User: The target is a UPF0033 domain-containing protein from Synechococcales, and the binder is an antibody Fv.

Target sequence: MAVDKGVDEKVDGPESQRQVDPEASVDLRGTPCPVNFIRSRLKLETIAPGAWLQVDLDGGEPERMVSEGLRSEGHWVESSPLQNPISAAEAPAAVRLLIRRDGA

Starting antibody: VH: QVQLVQSGAEVKKPGASVKVSCKAFGYTFTYRNIHWVRQAPGQGLEWVGWIYPKNGATNYAQKFQGRVTMTRDTSISTAYMELSRLRSDDTAVYYCARRQSGEEGLGIWGQGTMVTVSS VL: DIQMTQSPSSVSASVGDRVTIACRASESIDYSLNWYQQRPGKAPQLLIYAASNLASGVPSRFSGSGSGTDFTLTINSLQPEDFATYYCQQESGPSRTFGGGTKLEIK

In silico complex, binder last:
């Protein structure tokens, strides 16, 4: 896998996890709503439109609320488990959001 | 492996312009901001702004609005900072810098370009 | 713009000492504060990001703390290579601001 070749490299298989090198990151696990959303939005202001922010969050309501809030403001949001869950039926305890500022 | 290499020293007269280059190596140039930071002799660090090379978006410190222009040429992985209407207090070392992957802040720096504005 | 005030502007210390450098923001910047070291004639090097995280390759004798408006850089057991100038820098909003610097000198 080409590591720092950008997004135009061919990725392996249909399940390949996208490697994005964000311009900023913040760990908001344990931070309750709406503070986690407010901090995510403030952090997005530190990067260029079209650049990416990484946010680590608790799964469940924090993931849903922050993702929906940022999408409603026009940003592109991708969510993935920070660690794979033990079983496919369980929601992950923590997630990683990759957010592109000002959408696509 | 990741490296930023800047153009050489410049000597300018007041009222002129200077354009400093910053060539990037070892990473995908278009997906990482290039920041510019200057330091006058014996003085502290001063942020000038950043450019996002993928789309050319810029953000300048208020002090430099109207005098600074940041551009890039993606075909040669090079960022530029141009400062116009130079004054003697623009004499400084000008650095380009970028974020190290996985960290906040500016973890990777060019070697600096001395710009001297003779009064 | 957010103003960053460092104190002291200079400090004299001996190898083995513990040194503390303060940085204050004019308004809350949450945890969005970085620390840099600059040796004479060299480019700055990142030490601490997001108030308390050590940058890659930085020795554990460096630590950062604080949030909101008041931040501290601590150097435990000073080494000869630590005599340099230290800068804080905020990145809370779209602009960035450096503190005025603290020069750490051999006593």
């Amino acid at each position: 896998m080409a590591v720092d070749k950008g997004v135009d490299e061919k990725v392996d298989g249909p399940e390949s996890q996208r490697q994005v090198d964000p311009e900023a990151s913040v760990d908001l696990r344990g931070t309750p709503c709406p503070v986690n959303f407010i901090r995510s939005r403030l952090k997005l202001e530190t990067i260029a439109p079209g650049a990416w922010l990484q946010v680590d969050l608790d799964g469940g309501e924090p993931e849903r609320m922050v993702s929906e809030g940022l999408r409603s403001e026009g940003h592109w949001v991708e969510s993935s488990p920070l660690q794979n869950p033990i079983s496919a039926a369980e929601a992950p305890a923590a997630v990683r959001l990759l957010i592109r500022r000002d959408g696509a | 492996q990741v490296q930023l290499v800047q153009s050489g020293a410049e000597v300018k007269k007041p009222g002129a312009s200077v354009k400093v280059s910053c060539k990037a190596f070892g990473y995908t140039f278009t997906y990482r901001n290039i920041h510019w930071v200057r330091q006058a002799p014996g003085q502290g660090l001063e942020w000038v702004g950043w450019i996002y090379p993928k789309n050319g978006a810029t953000n300048y410190a208020q002090k430099f609005q109207g005098r600074v222009t940041m551009t890039r040429d993606t075909s040669i992985s090079t960022a530029y900072m141009e400062l116009s209407r130079l004054r003697s207090d623009d004499t400084a070392v000008y650095y380009c810098a970028r974020r190290q992957s996985g960290e906040e802040g500016l973890g990777i720096w060019g070697q600096g370009t001395m710009v001297t504005v003779s009064s | 713009d957010i103003q960053m005030t460092q104190s002291p502007s200079s400090v004299s210390a001996s190898v083995g000492d513990r040194v503390t450098i303060a940085c204050r923001a004019s308004e809350s910047i949450d945890y969005s504060l970085n620390w840099y070291q600059q040796r004479p004639g060299k480019a700055p090097q990142l030490l601490i990001y997001a108030a308390s995280n050590l940058a890659s390759g930085v020795p554990s004798r460096f630590s950062g703390s604080g949030s909101g408006t008041d931040f501290t850089l601590t150097i435990n057991s000073l080494q000869p290579e630590d005599f340099a100038t230290y800068y804080c820098q905020q990145e809370s909003g779209p602009s960035r601001t450096f503190g005025g610097g603290t020069k750490l000198e051999i006593k």

Where is the site?

Model: It spans a loop and strand from Asp21 to Ser25, helical residues Arg39, Lys43 and Thr46, and a loop and strand from Ile47 to Ala51. Target residues have no prefix, while H: and L: mark the antibody's heavy and light chains, each numbered sequentially. All structures and binding effects here are computed predictions, not laboratory measurements. Each round compares a swap with the reference, the best design so far.

User: What does H:Glu104Arg do? The glutamate rests against Ala24 and Ser25 and hydrogen-bonds to Ser25's backbone and side chain.

Model: Predicted affinity decreases sharply, and the antibody has no reliable placement. The likely reason is that a carboxylate accepts hydrogen bonds from this strand, which arginine's side chain cannot do.

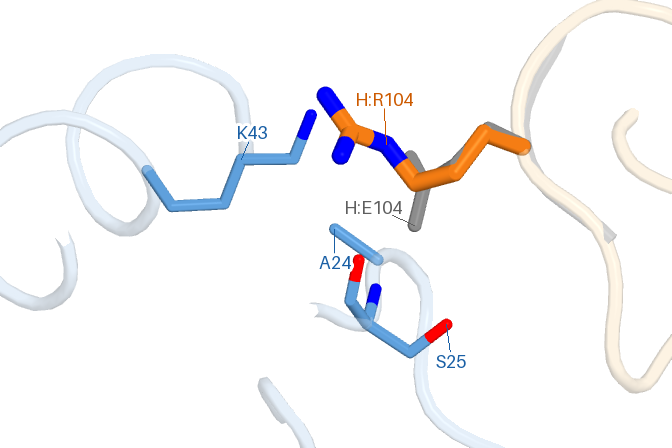
H:Glu104Arg is overlaid on the reference pose, with the old side chain gray, the new one orange, and target Ala24, Ser25 and Lys43 blue. Throughout, dashed lines are the polar contacts of just the one model drawn; the discussion ignores those that don't recur across predictions.

User: How about L:Pro94Asp, where the proline only grazes Glu45 and Thr46?

Model: It is expected to hurt badly, and the binding geometry becomes uncertain. Such light contacts don't explain the loss. Proline may shape its loop, or the new acid may repel Glu45.

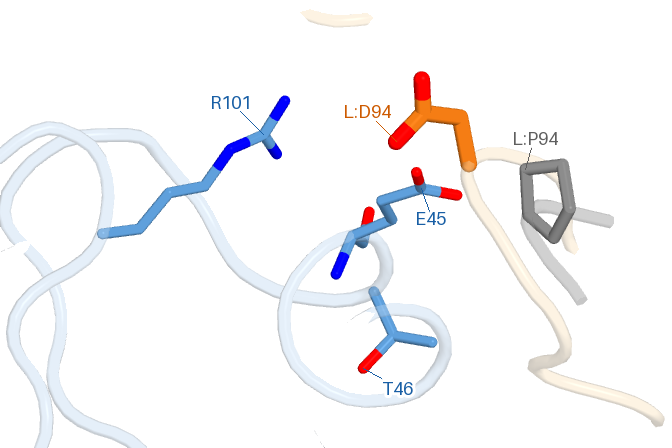
L:Pro94Asp is shown with target Glu45, Thr46 and Arg101.

User: H:Arg32 lies against Asp21 and Glu23, forms salt bridges with both, and hydrogen-bonds to the backbone of Asp21 and Pro22. What happens with H:Arg32Ile?

Model: The variant is predicted to bind far more weakly, with no dependable pose. Isoleucine offers neither positive charge nor side-chain hydrogen bonds, which this acidic loop probably needs.

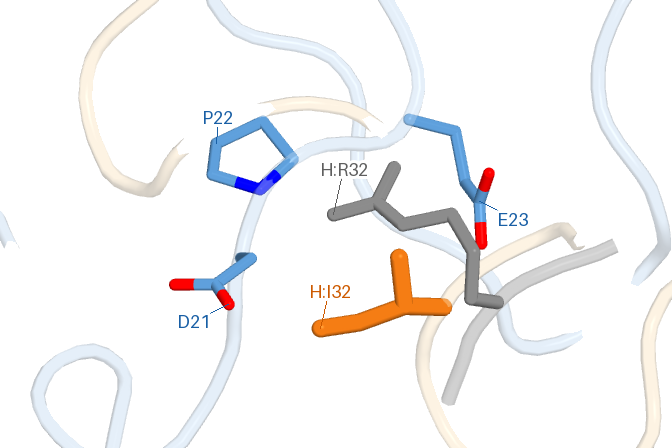
H:Arg32Ile appears beside target Asp21, Pro22 and Glu23.

User: And H:Tyr27Phe? This tyrosine has no consistent contact with the target.

Model: The swap is predicted to impair binding, and the complex cannot be modelled with confidence. Contacts offer no explanation, though the lost hydroxyl might support the antibody's own loop.

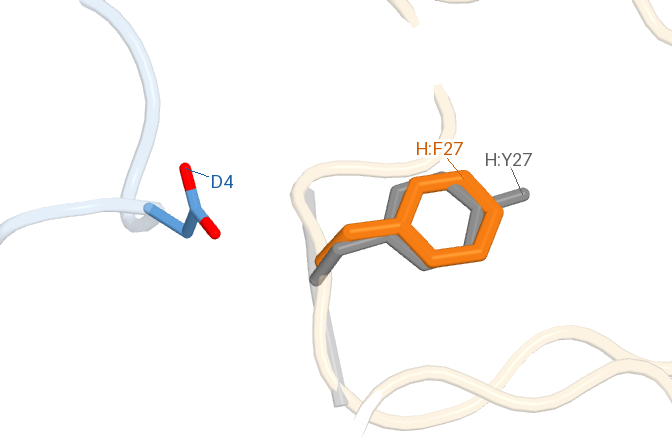
H:Tyr27Phe is laid onto the reference pose, with target Asp4 drawn.

User: What about H:Arg99Gln? The arginine forms a salt bridge with Asp21, hydrogen-bonds to the backbone of Pro22 and Glu23, and leans on Glu23 and Ala24.

Model: It is predicted to be very harmful. No trustworthy pose emerges. Glutamine can still form hydrogen bonds, so the missing charge or shorter reach is the likelier problem.

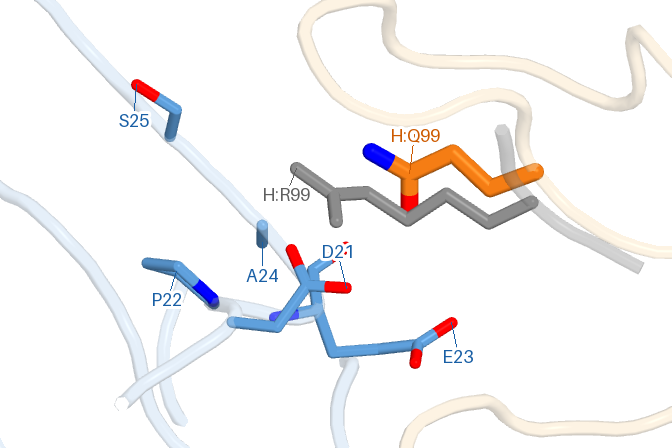
H:Arg99Gln is shown along target Asp21 through Ser25.

User: Back at the glutamate that touches Ala24 and hydrogen-bonds to Ser25, how does H:Glu104Leu fare?

Model: Predicted affinity decreases greatly, leaving the pose unresolved. Leucine supplies bulk without polar groups, which suggests that filling this space is not enough.

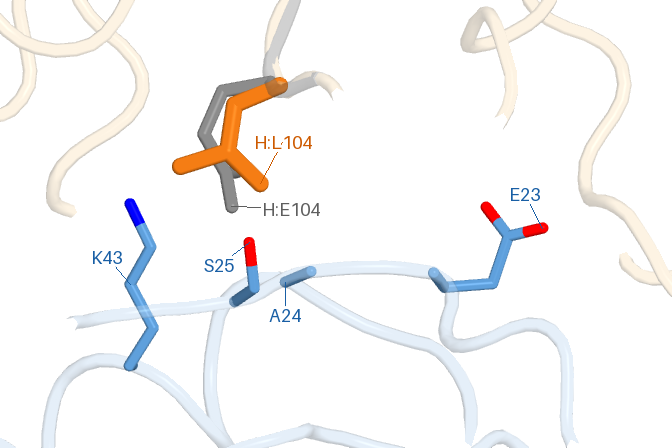
H:Glu104Leu is overlaid on the reference pose near target Glu23, Ala24, Ser25 and Lys43.

User: H:Asn55 hydrogen-bonds to the backbone of Pro49. What follows from H:Asn55Tyr?

Model: This is expected to hurt a great deal, and no convincing arrangement is found. A small amide probably fits against this loop, whereas a large ring could lose the bond and crowd the backbone.

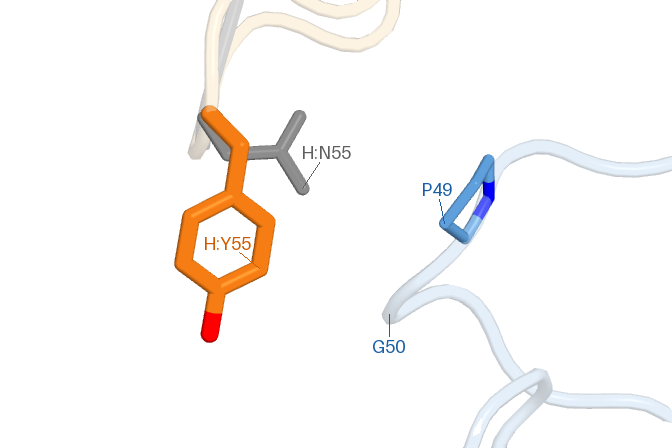
H:Asn55Tyr is placed on the reference pose beside target Pro49 and Gly50.

User: What does L:Ser92Lys do, given that the serine just brushes Leu42 and Thr46?

Model: It is predicted to impair binding severely, with no secure placement. The serine's faint contacts don't account for that. A long, positive side chain may simply fit poorly beside a helix that carries Arg39 and Lys43.

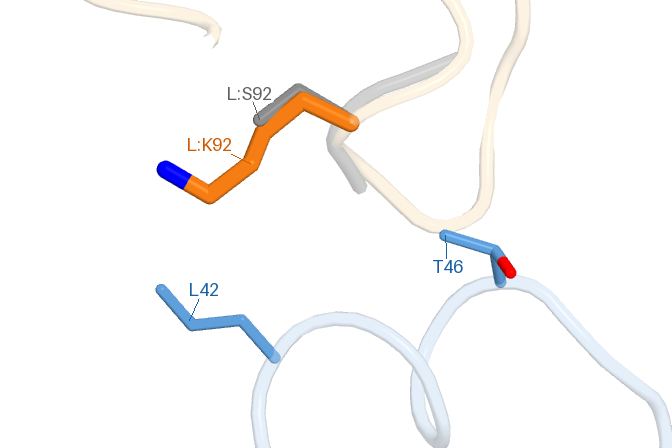
L:Ser92Lys is superimposed on the reference pose with target Leu42 and Thr46.

User: H:Tyr31 makes glancing contact with Gly6, Val7, Asp21 and Glu23. How does H:Tyr31Glu compare?

Model: Predicted affinity increases, and this variant replaces the start as the reference. The glutamate only skims Glu23, and H:Arg99 stops resting on Ala24. No new bond explains the gain, and an added acid is not an obvious match for this acidic loop.

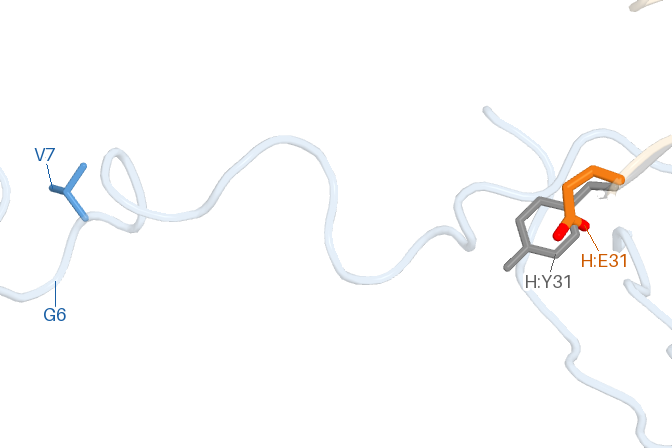
H:Tyr31Glu is shown with target Gly6 and Val7.

User: With that carried forward, what about L:Ser32Asp? The serine hydrogen-bonds to Lys43.

Model: The antibody is predicted to bind more tightly, so the swap joins the reference. Aspartate makes a salt bridge with Lys43. The benefit probably comes from giving the lysine an opposite charge while keeping the side chain short.

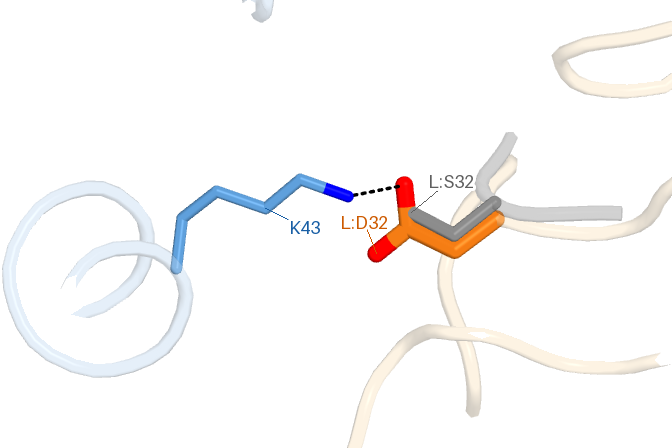
L:Ser32Asp appears next to target Lys43.

User: H:Asn33 sits against Glu23 and hydrogen-bonds to it through its own backbone. What is the effect of H:Asn33Ser?

Model: It is expected to help, and is kept in the reference alongside the earlier two. Serine retains the backbone bond and adds a side-chain hydrogen bond to Glu23. H:Tyr52 gains contact with Glu23 and loses it with Gly50, while H:Arg99 gives up its bond to the Glu23 backbone. The small hydroxyl side chain plausibly lets Glu23 settle in more snugly.

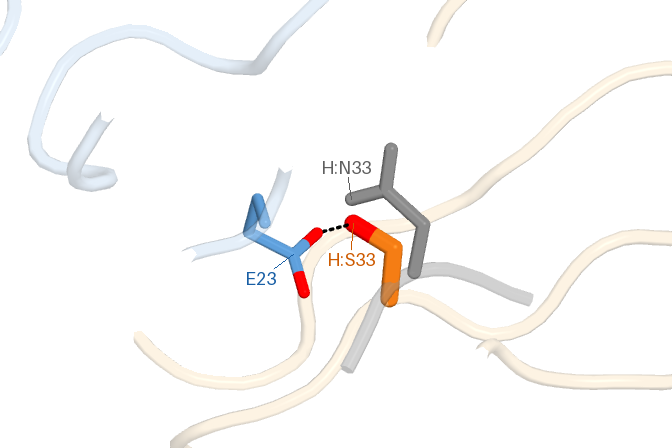
H:Asn33Ser is shown beside target Glu23.

User: That serine now has two kinds of hydrogen bond to Glu23. What happens with H:Ser33Tyr?

Model: Predicted affinity decreases steeply, so serine stays. The variant has no reliable pose. Tyrosine also has a hydroxyl, but carries it on a ring that is probably too large for a space suited to serine or asparagine.

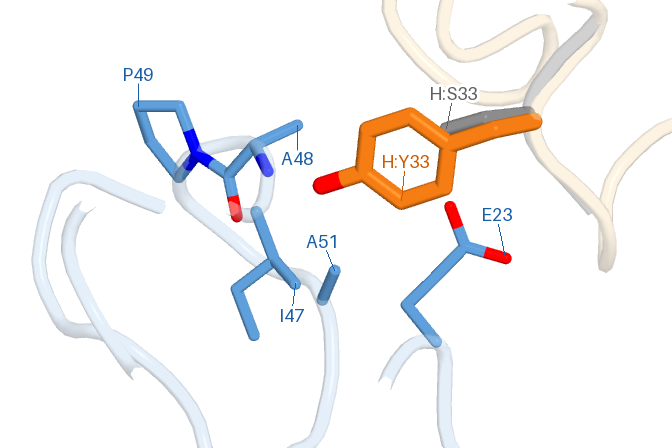
H:Ser33Tyr is overlaid on the reference pose among target Glu23, Ile47, Ala48, Pro49 and Ala51.

User: And L:Asp30Gln? The aspartate lies against Arg39 and forms a salt bridge with it.

Model: The swap is predicted to be harmless but no real gain, and the reference is unchanged. Glutamine still touches Arg39 without the salt bridge, and H:Tyr52 regains contact with Gly50. This charge pair may contribute little, or the recovered contact may offset its loss.

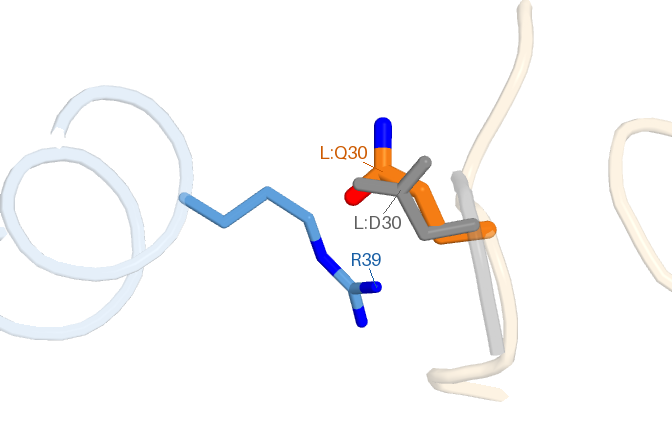
L:Asp30Gln is drawn with target Arg39.

User: How about H:Glu104Thr, replacing the glutamate that meets Ala24 and hydrogen-bonds to Ser25?

Model: This variant is predicted to bind much more weakly, so glutamate remains. The pose shifts and threonine scarcely reaches Ser25. H:Arg99 loses its salt bridge with Asp21, though it recovers its bond to the Glu23 backbone. Taken with arginine and leucine, this suggests that the position needs both reach and hydrogen-bond acceptors.

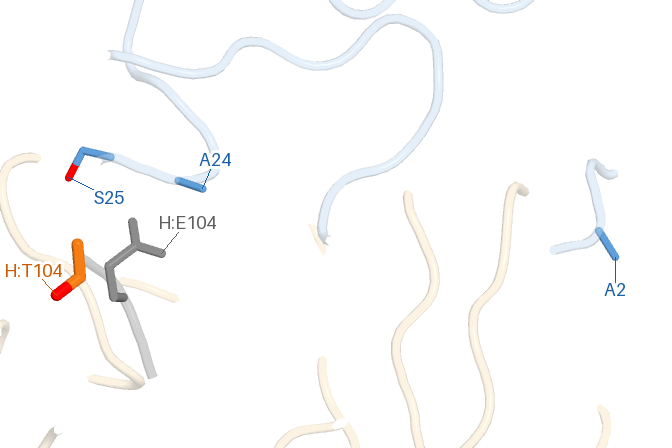
H:Glu104Thr is shown with target Ala2, Ala24 and Ser25.

User: In the reference, H:Arg99 pairs with Asp21, hydrogen-bonds to the Pro22 backbone and touches Glu23. What does H:Arg99Lys do?

Model: Predicted affinity stays about level, and the reference keeps arginine. Lysine trades those contacts for a hydrogen bond to the Glu23 backbone, and H:Arg32 loses its bond to the Asp21 backbone. Given the glutamine result, a long, positive side chain near this loop seems to matter more than one particular salt bridge.

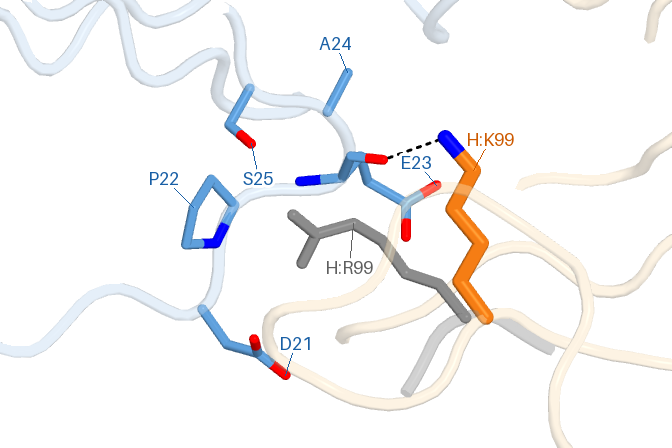
H:Arg99Lys appears along target Asp21 through Ser25.

User: What about H:Arg32Lys? The arginine bridges to Asp21 and Glu23, rests on Glu23, and hydrogen-bonds to the backbone of Asp21 and Pro22.

Model: It is expected to make little difference and is not carried forward. Lysine keeps both salt bridges and the Pro22 bond, and lies against Asp21 without bonding to its backbone. The contrast with isoleucine points to positive charge as the likely requirement.

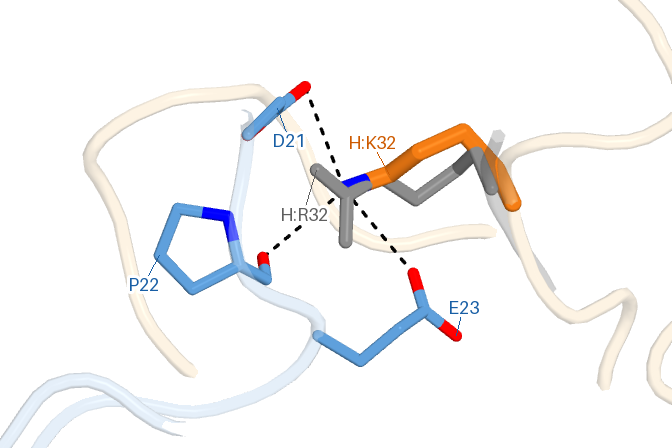
H:Arg32Lys is shown beside target Asp21, Pro22 and Glu23.

User: Which design comes out best overall?

Model: It is H:Tyr31Glu + H:Asn33Ser + L:Ser32Asp, which is predicted to bind far more tightly than the start. Confidence in its modelled interface is moderate.

Final antibody: VH: QVQLVQSGAEVKKPGASVKVSCKAFGYTFTERSIHWVRQAPGQGLEWVGWIYPKNGATNYAQKFQGRVTMTRDTSISTAYMELSRLRSDDTAVYYCARRQSGEEGLGIWGQGTMVTVSS VL: DIQMTQSPSSVSASVGDRVTIACRASESIDYDLNWYQQRPGKAPQLLIYAASNLASGVPSRFSGSGSGTDFTLTINSLQPEDFATYYCQQESGPSRTFGGGTKLEIK

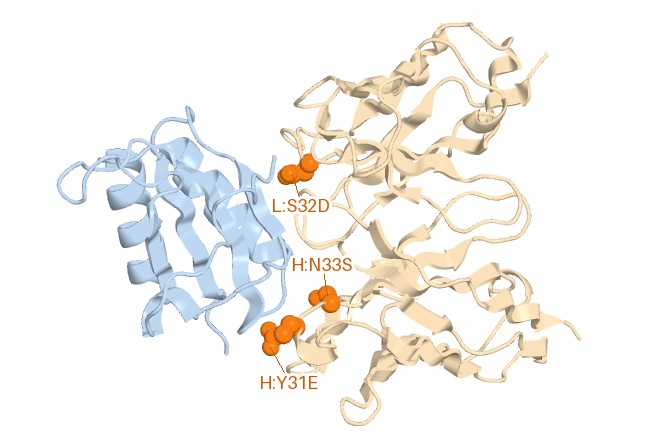
The whole final complex shows the target in pale blue and the antibody in pale orange, with side chains that differ from the start as orange spheres.

User: What does this target want from a binder?

Model: The predictions favor long, positive side chains at H:32 and H:99, facing the acidic loop of Asp21 and Glu23. Lysine can stand in for arginine at either, though only one at a time is examined. They also favor glutamate at H:104 to reach Ser25, a small hydrogen-bonding serine at H:33 for Glu23, and asparagine over tyrosine at H:55 by the Pro49 backbone.

On the helix, they favor aspartate at L:32 opposite Lys43, while the charge at L:30 appears dispensable. Glutamate is preferred to tyrosine at H:31, for unclear reasons. The modelled interface also has H:Trp50 against Ile47 and Ala48, H:Tyr52 against Glu23, Ala48 and Ala51, and hydrogen bonds from H:Ser101 to Asp21 and from L:Arg96 to the Thr46 backbone, but no round tests these.

The predictions argue against removing the positive charge at H:32 or H:99, replacing H:Glu104, and putting bulky side chains at H:33, H:55 or L:92. They also favor keeping L:Pro94 and H:Tyr27, even though these make little or no contact with the target.